# Fitting an antibody to a bacterial transcriptional regulator

A proline, its rigid ring set in a loop between helices, is the landmark of this site on a transcriptional regulator from Moraxellaceae. The sequence shown may be just one domain of the protein, and the binder is an antibody Fv.

Target: MQPIRVTYNQACELLSIKRDALRQLVQKDPAFPKPYKQGSTRQAPVYFDYADLVAWHNNQKATNSEMEA

Starting design: VH: QVQLQQPGAELVKPGASVRLSCKASGYDFTNSFMYWVRQRPGQGLQSIGGIFPYSGRTNFNERFKTKATLTVDKSSSIAYLQLNSLTSEDSAVYYCTRLFILRSGWLFPYWGQGTLVTVSA VL: DIQMTQTTSSLSASLGDRVTISCRASQDISNLLNWYQQKPDGTVKLLIYYAKNLRSGVSSRFSGSGSGTDYSLTIKNLEQEDIATYFCQQGKSDHGTFGGGTKLEIK

Backbone model:
Amino acid sequence: MQPIRVTYNQACELLSIKRDALRQLVQKDPAFPKPYKQGSTRQAPVYFDYADLVAWHNNQKATNSEMEA
Amino acid sequence: QVQLQQPGAELVKPGASVRLSCKASGYDFTNSFMYWVRQRPGQGLQSIGGIFPYSGRTNFNERFKTKATLTVDKSSSIAYLQLNSLTSEDSAVYYCTRLFILRSGWLFPYWGQGTLVTVSA
Amino acid sequence: DIQMTQTTSSLSASLGDRVTISCRASQDISNLLNWYQQKPDGTVKLLIYYAKNLRSGVSSRFSGSGSGTDYSLTIKNLEQEDIATYFCQQGKSDHGTFGGGTKLEIK
Repeated sequence: MQPIRVTYNQACELLSIKRDALRQLVQKDPAFPKPYKQGSTRQAPVYFDYADLVAWHNNQKATNSEMEA
Repeated sequence: QVQLQQPGAELVKPGASVRLSCKASGYDFTNSFMYWVRQRPGQGLQSIGGIFPYSGRTNFNERFKTKATLTVDKSSSIAYLQLNSLTSEDSAVYYCTRLFILRSGWLFPYWGQGTLVTVSA
Repeated sequence: DIQMTQTTSSLSASLGDRVTISCRASQDISNLLNWYQQKPDGTVKLLIYYAKNLRSGVSSRFSGSGSGTDYSLTIKNLEQEDIATYFCQQGKSDHGTFGGGTKLEIK
């Protein structure tokens, strides 16, 4: 069963990257999914849509393949 | 083969709007970021902004945020650049190009042939 | 914004020559520097990416060098088909900034 949404730490695990690398992706890669908060406070949980992370990964796979070809 | 097909030219009147098309083929349009770049006569290349067709999310160069609108038609694999309130300063060649972000760097490995927009009374 | 400067706006050379086109960034771009060829008909091609990597299908007469803020494109054994304008582009920050271009003409 695939998740619908994931936390910031779960996204790091799924992508096999550390939190600083994920932060850089969010800030600097316009194709990378934007996280969203569940609530209006500063401490509200932050999530990514799981399907969006998969779509971004597929873009990266295609990008690498096309440049190596 | 990756192809980005653009009409060759558009002649428009000042004050009007124009919608430029870029028909993509030969790759997964939905999961590839599309960018737009303009070149005014005798000048270099200037990034306008781009759109990720999967989400419809845009990334604009601030100076074009009110001048331009970016959309896609995923079923037809067409990206659109709409330019509003045209003046003679908008006369330029407008390219669509694919943005690749590889190892944190931006590069543009595929380009359309460009559309020459001429704004003339 | 990172500004990209190509101080030579046009360059004239003979067939068979070796030419070098320079590009300077206003700050360190960590080798995220790309080179493009724009033919007279407006066709644009990526030649070299990330300072030194030759794009598949591009002639080995083209090579890139440099680091930090200073980068160069070298073309060996100039051919008629090399008549074009050459642009550098930084890939480090938003929107990728292009240099003003260097127009190459062959006598």

Every structure here is predicted, and every effect comes from comparing computed interfaces rather than from measurement. Numbering is sequential along each chain. H: and L: mark the antibody's heavy and light chains, and target residues have no prefix. Each mutant is built from, and compared with, the best design so far: the incumbent.

## 1. H:Phe33→Asn and H:Phe52→Leu

H:Phe33 in CDR-H1 lies against Pro30 and Ala31, and H:Phe52 in CDR-H2 also meets Ala31. Replacing both is predicted to impair binding severely. No reliable complex emerges, perhaps because smaller side chains cannot cover this nonpolar patch as the rings do.

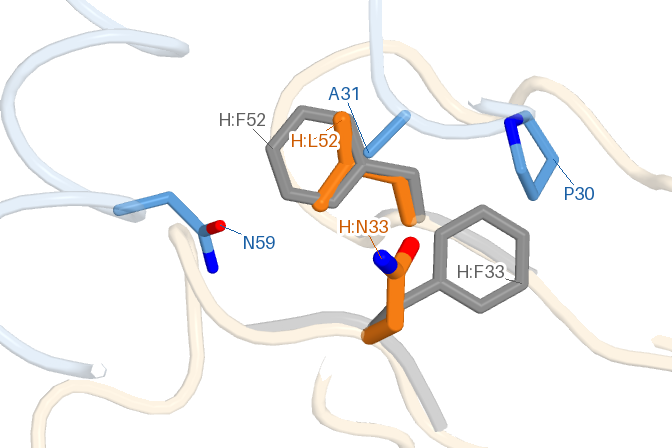
H:Phe33→Asn and H:Phe52→Leu laid onto the earlier pose, with old side chains gray, new ones orange and target Pro30, Ala31 and Asn59 blue. Throughout, dashed lines are the polar contacts of just the one model drawn; some don't hold up in repeat predictions, and the text doesn't count them.

## 2. H:Phe100→Ile and H:Leu102→Pro

In CDR-H3, H:Phe100 contacts Thr63, Glu66 and Met67, while H:Leu102 contacts Thr63, Asn64 and Met67. The mutant comes out far behind in the prediction. Its placement is uncertain; isoleucine offers less surface, and proline may distort the loop.

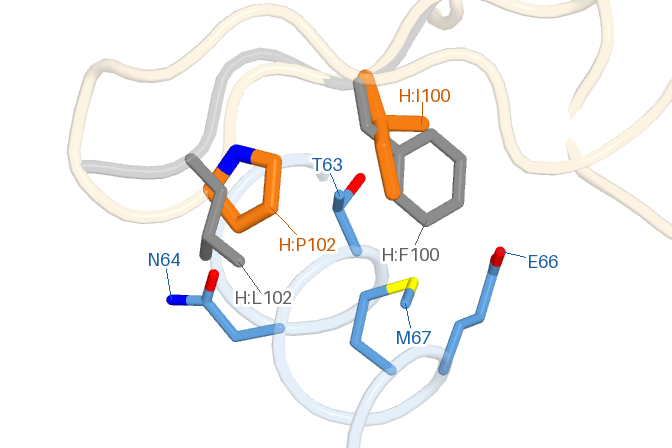
H:Phe100→Ile and H:Leu102→Pro with Thr63, Asn64, Glu66 and Met67.

## 3. H:Tyr54→Lys, H:Ile101→Leu and H:Leu102→Asp

H:Tyr54 in CDR-H2 hydrogen-bonds to Asp52 and rests on Ala55, H:Ile101 touches Asp29 and Pro30, and H:Leu102 faces the Thr63–Met67 helix. These mutations are predicted to be highly damaging. The model finds no convincing arrangement, possibly because charges now occupy two packing positions.

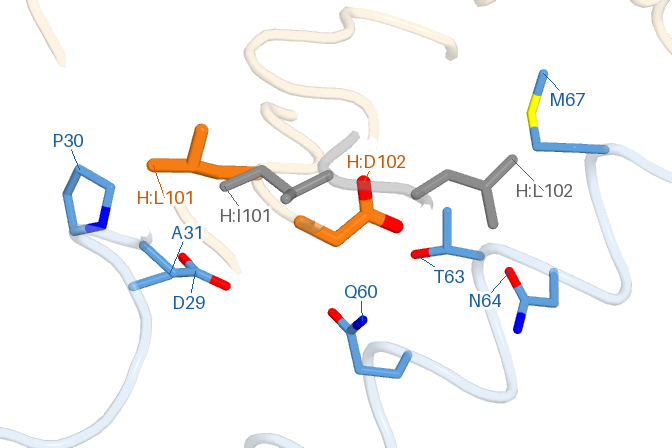
H:Ile101→Leu and H:Leu102→Asp with Asp29, Pro30, Thr63 and Met67.

## 4. H:Ser32→Lys and H:Leu107→Glu

H:Ser32 in CDR-H1 grazes Asn59, and H:Leu107 in CDR-H3 leans on Met67. The pair underperforms badly in silico. With no dependable structure the cause is unclear, though glutamate is a poor partner for methionine's nonpolar side chain.

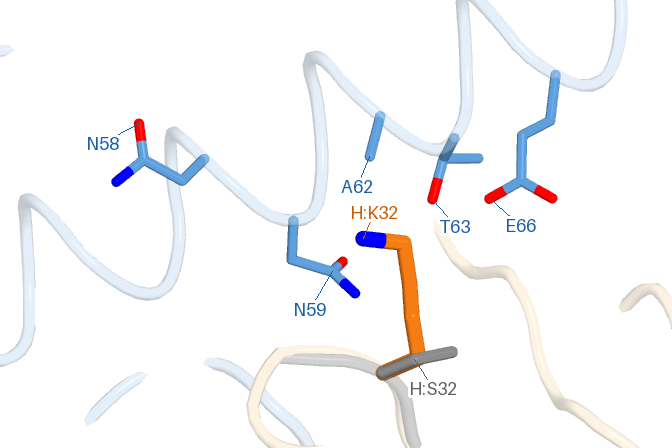
H:Ser32→Lys laid onto the earlier pose, near Asn58, Asn59 and Thr63.

## 5. H:Pro53→Ala

This CDR-H2 proline makes no lasting target contact. Its replacement is predicted to improve binding, and the mutant becomes the incumbent.

Alanine makes no lasting contact either, but H:Phe52 now reaches Ala55. Hydrogen bonds disappear between H:Tyr54 and Asp52, and between L:Ser56 and the Ala69 backbone. Removing proline's constraint may let the loop settle differently.

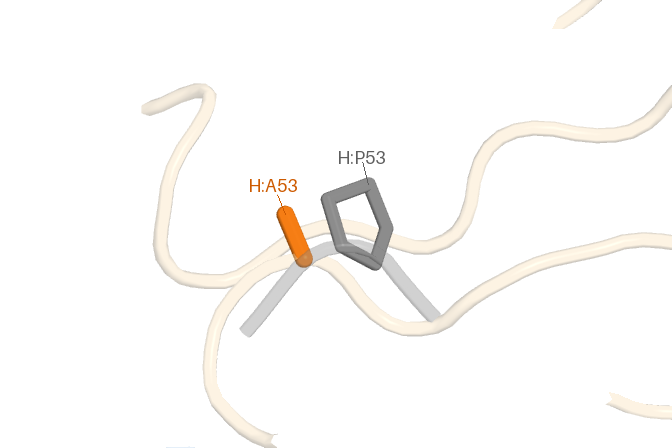
H:Pro53→Ala, with no target residue close enough to draw.

## 6. H:Ser32→Gly

The serine only brushes Asn59. Glycine comes out behind in the prediction. It brushes Asn59 just as lightly, so the contacts do not explain the loss.

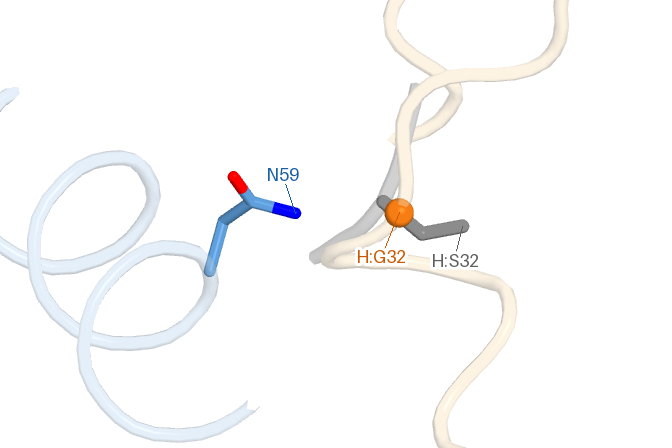
H:Ser32→Gly beside Asn59.

## 7. H:Tyr110→Trp and L:Asp94→Gly

H:Tyr110 in CDR-H3 hydrogen-bonds to Glu66, and L:Asp94 in CDR-L3 skims Lys28. Together the mutations are predicted to destabilize the complex greatly. The binding mode is unresolved; tryptophan's bulk or the loss of a negative charge near Lys28 could be responsible.

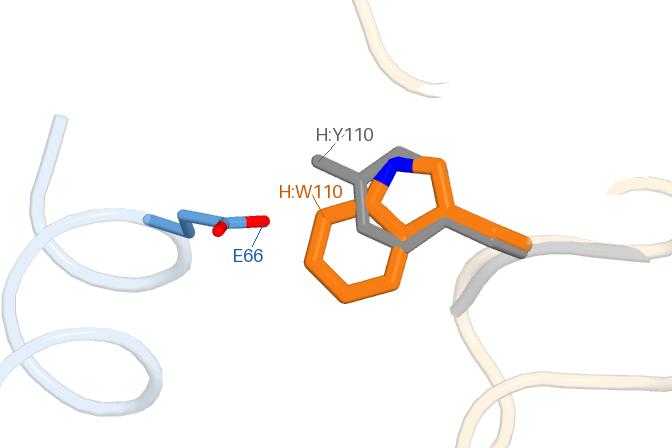
H:Tyr110→Trp laid onto the earlier pose, beside Glu66.

## 8. H:Ser55→Asn and H:Ser104→Leu

Neither serine, in CDR-H2 and CDR-H3 respectively, consistently touches the target. The mutant outperforms the incumbent in silico and replaces it.

H:Asn55 hydrogen-bonds to Asp52, H:Leu104 settles against Leu25, and L:Ser56 regains its bond to Ala69. Longer side chains apparently reach suitable partners, an amide for a carboxylate and a leucine for a leucine, though their contributions cannot be separated.

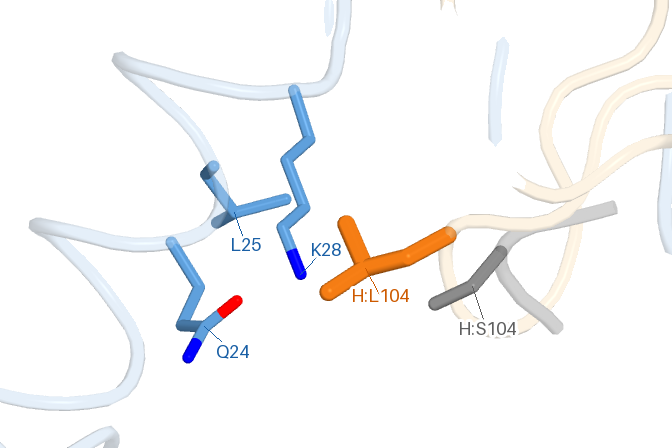
H:Ser104→Leu with Gln24, Leu25 and Lys28.

## 9. H:Tyr54→Ser and H:Leu104→Tyr

H:Tyr54 now covers Ala51 and Ala55, while H:Leu104 meets Leu25. The prediction puts this mutant far behind.

Serine scarcely reaches Ala55, and H:Tyr104 contacts Met67 instead of Leu25. The H:Asn55–Asp52 hydrogen bond and the salt bridge from H:Arg98 to Glu66 both vanish. New light-chain bonds to Glu66 and Met67 apparently cannot compensate.

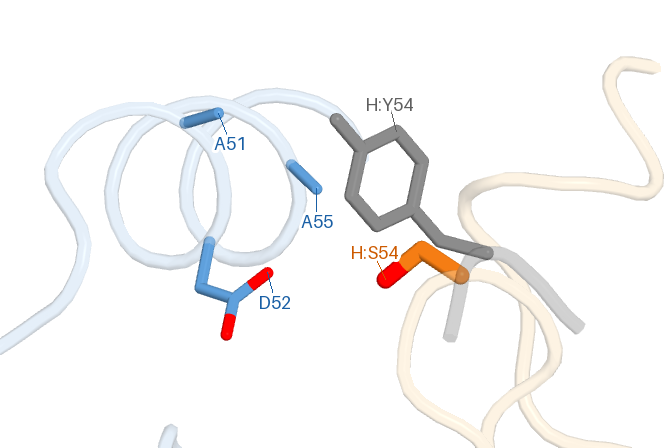
H:Tyr54→Ser with Ala51, Asp52 and Ala55.

## 10. H:Ala53→Pro, H:Ile101→Thr and L:Ile29→Val

H:Ile101 rests on Asp29 and Pro30; H:Ala53 and the CDR-L1 residue L:Ile29 have no regular target partners. This combination is predicted to impair binding.

H:Thr101 adds hydrogen bonds to Asp29 and Gln60, but H:Asn55 loses Asp52 and H:Tyr54 loses Ala51. The restored proline may be the liability, given mutant 5. Added hydrogen bonds do not guarantee a better prediction.

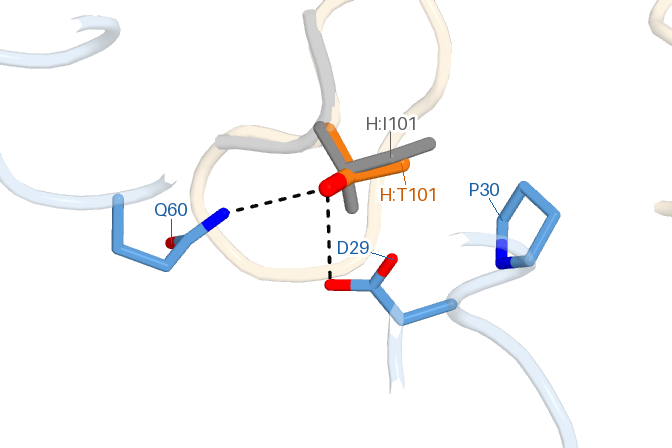
H:Ile101→Thr with Asp29, Pro30 and Gln60.

## 11. H:Arg98→Phe

At the base of CDR-H3, H:Arg98 forms a salt bridge with Glu66. The mutation is predicted to be severely damaging.

Phenylalanine finds no stable partner, and CDR-H2 loses contacts with Ala51, Asp52 and Ala55 while CDR-H1 gains some packing. The salt bridge probably helps position the whole antibody.

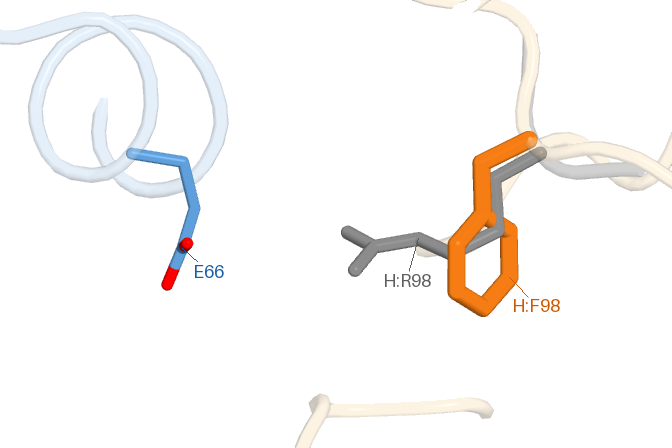
H:Arg98→Phe beside Glu66.

## 12. H:Arg57→Asn, H:Ile101→Val and H:Tyr110→Phe

H:Arg57 in CDR-H2 hydrogen-bonds to the Pro30 and Phe32 backbone and lies along Pro33 and Lys34. H:Ile101 touches Asp29 and Pro30, and H:Tyr110 bonds to Glu66. The trio is predicted to stabilize the complex and is carried forward as the incumbent.

H:Asn57 disengages, H:Phe110 only grazes Glu66, and H:Leu102 leaves Met67. However, H:Val101 keeps Asp29 and gains a backbone hydrogen bond to Gln60, H:Leu99 meets Pro30, and H:Trp106 bonds to the Lys28 backbone. A smaller residue at H:101 may let CDR-H3 seat more closely, since similar contacts appear with threonine, but no mutation is isolated here.

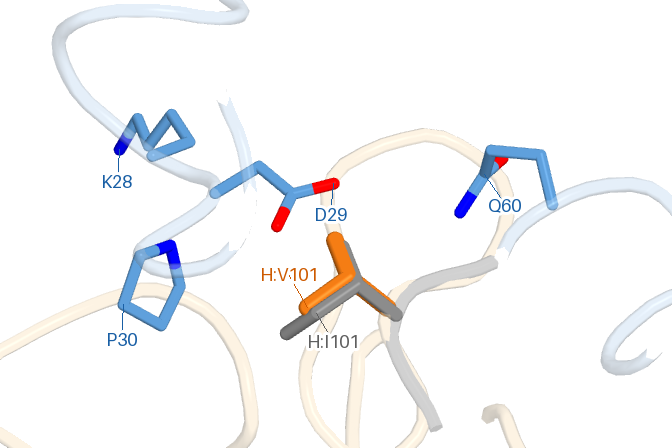
H:Ile101→Val with Lys28, Asp29, Pro30 and Gln60.

## 13. H:Phe33→Asp and H:Tyr54→Phe

H:Phe33 covers Pro30 and Ala31, and H:Tyr54 covers Ala51 and Ala55. In silico, the mutant underperforms by a wide margin.

H:Phe54 preserves its packing, whereas H:Asp33 gives up the nonpolar contacts and sits near Asp29. Repulsion between like charges makes the aspartate the likelier culprit.

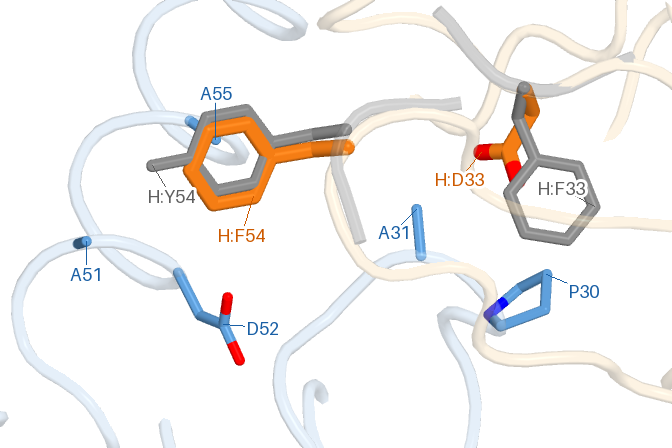
H:Tyr54→Phe and H:Phe33→Asp with Pro30, Ala31, Ala51, Asp52 and Ala55.

## 14. H:Arg98→Lys

The arginine pairs with Glu66. Lysine is predicted to impair binding, though less than phenylalanine did against its incumbent.

The salt bridge survives, but H:Asn55 loses packing against Asp52 and L:Ser56 releases Ala69. Charge evidently matters, and arginine's longer reach and flat guanidinium group may hold the geometry better.

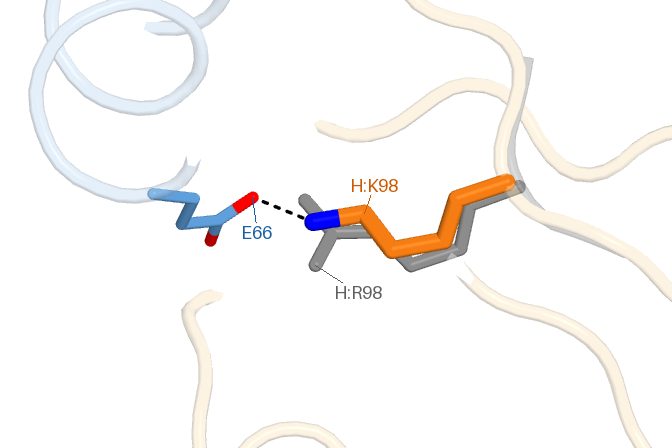
H:Arg98→Lys beside Glu66.

## 15. H:Arg98→His, H:Phe100→Gln and L:Tyr49→Asp

H:Arg98 pairs with Glu66, H:Phe100 spans Thr63, Glu66 and Met67, and the framework residue L:Tyr49 touches Met67. The changes are predicted to destabilize the complex sharply.

The antibody shifts: H:His98 bonds to Asn59 instead, H:Gln100 retains only Thr63, and L:Asp49 loses contact. Removing both the salt bridge and the aromatic cover of Met67 probably unseats this end of the interface.

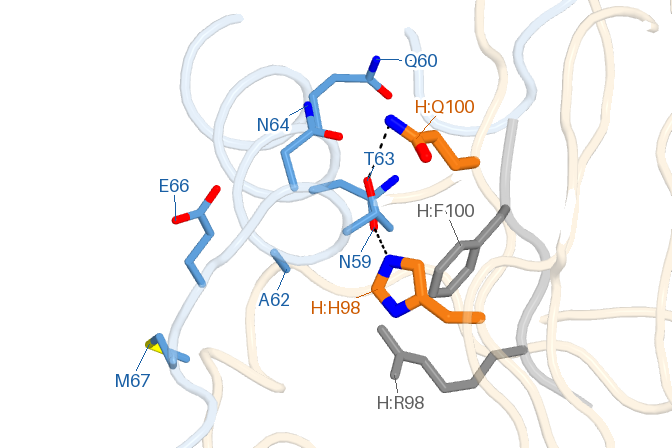
H:Phe100→Gln and H:Arg98→His with Asn59, Thr63, Glu66 and Met67.

## 16. H:Phe33→Trp, L:Lys92→Arg and L:Ser93→Gly

H:Phe33 sits on Pro30 and Ala31. In CDR-L3, L:Lys92 makes a backbone hydrogen bond to Lys28, while L:Ser93 has no steady partner. This mutant falls far behind in the prediction.

H:Trp33 keeps only Ala31, H:Phe52 loses that residue, and L:Arg92 loses Lys28. The larger ring may crowd its neighbor, although the light-chain mutations could also contribute.

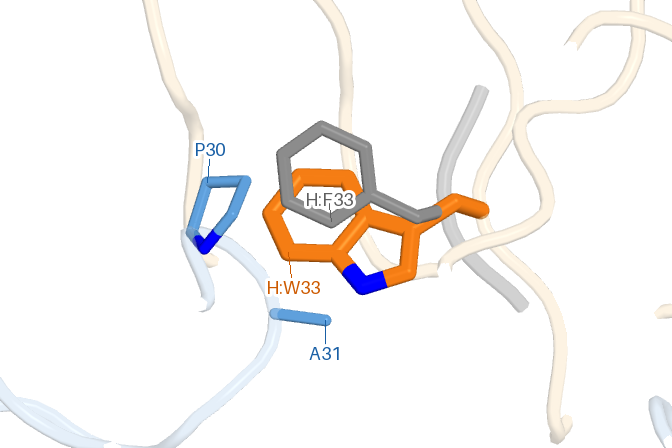
H:Phe33→Trp with Pro30 and Ala31.

## 17. H:Leu99→Glu, H:Leu102→Phe and H:Leu104→Phe

In CDR-H3, H:Leu99 touches Pro30, H:Leu102 touches Thr63, and H:Leu104 nestles among Gln24, Leu25 and Lys28. Replacing them is predicted to be very damaging. No trustworthy complex results, perhaps because glutamate brings charge against Pro30, near Asp29, or because the rings are too bulky.

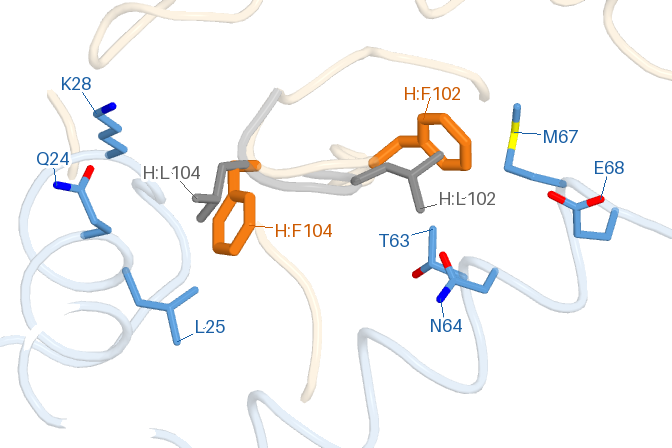
H:Leu104→Phe and H:Leu102→Phe with Gln24, Leu25, Lys28, Thr63 and Met67.

## What this target wants

Mutant 12 is the best design overall. It carries H:Pro53→Ala, H:Ser55→Asn, H:Arg57→Asn, H:Ile101→Val, H:Ser104→Leu and H:Tyr110→Phe. Its interface is modelled with confidence, and it is predicted to bind far better than the starting design.

Final design: VH: QVQLQQPGAELVKPGASVRLSCKASGYDFTNSFMYWVRQRPGQGLQSIGGIFAYNGNTNFNERFKTKATLTVDKSSSIAYLQLNSLTSEDSAVYYCTRLFVLRLGWLFPFWGQGTLVTVSA VL: DIQMTQTTSSLSASLGDRVTISCRASQDISNLLNWYQQKPDGTVKLLIYYAKNLRSGVSSRFSGSGSGTDYSLTIKNLEQEDIATYFCQQGKSDHGTFGGGTKLEIK

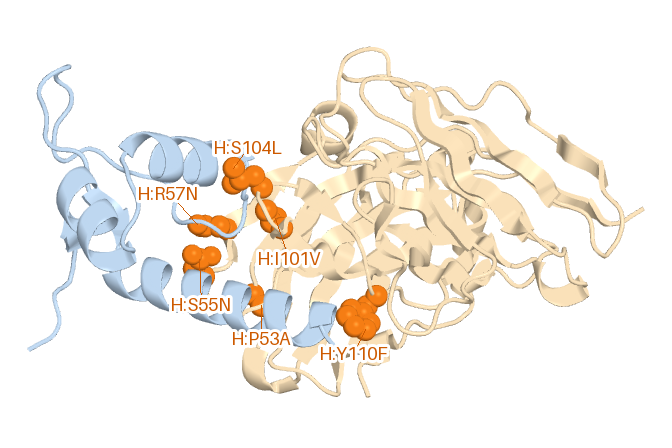
The final complex, with the target pale blue, the binder pale orange and side chains that differ from the start as orange spheres.

The predictions favor nonpolar cover anchored by a salt bridge from H:Arg98 to Glu66, where even lysine falls short. The Pro30–Ala31 loop suits phenylalanines at H:33 and H:52, supported by H:Leu99 and H:Trp106. The Thr63–Met67 helix suits H:Phe100, H:Leu102, H:Leu107 and L:Tyr49, while Ala51 and Ala55 suit an aromatic ring at H:54.

Alanine is favored over proline at H:53. Asparagine at H:55 for Asp52, valine at H:101 beside Asp29, and leucine at H:104 for Leu25 also belong to the favored design, although each arrives with other mutations.

The predictions argue against glycine at H:32, negative charge near Asp29 or Met67, and shrinking the aromatic contacts or enlarging residues that already fit. Most of these cautions rest on combined mutations, so they apply more firmly to patches than to single positions.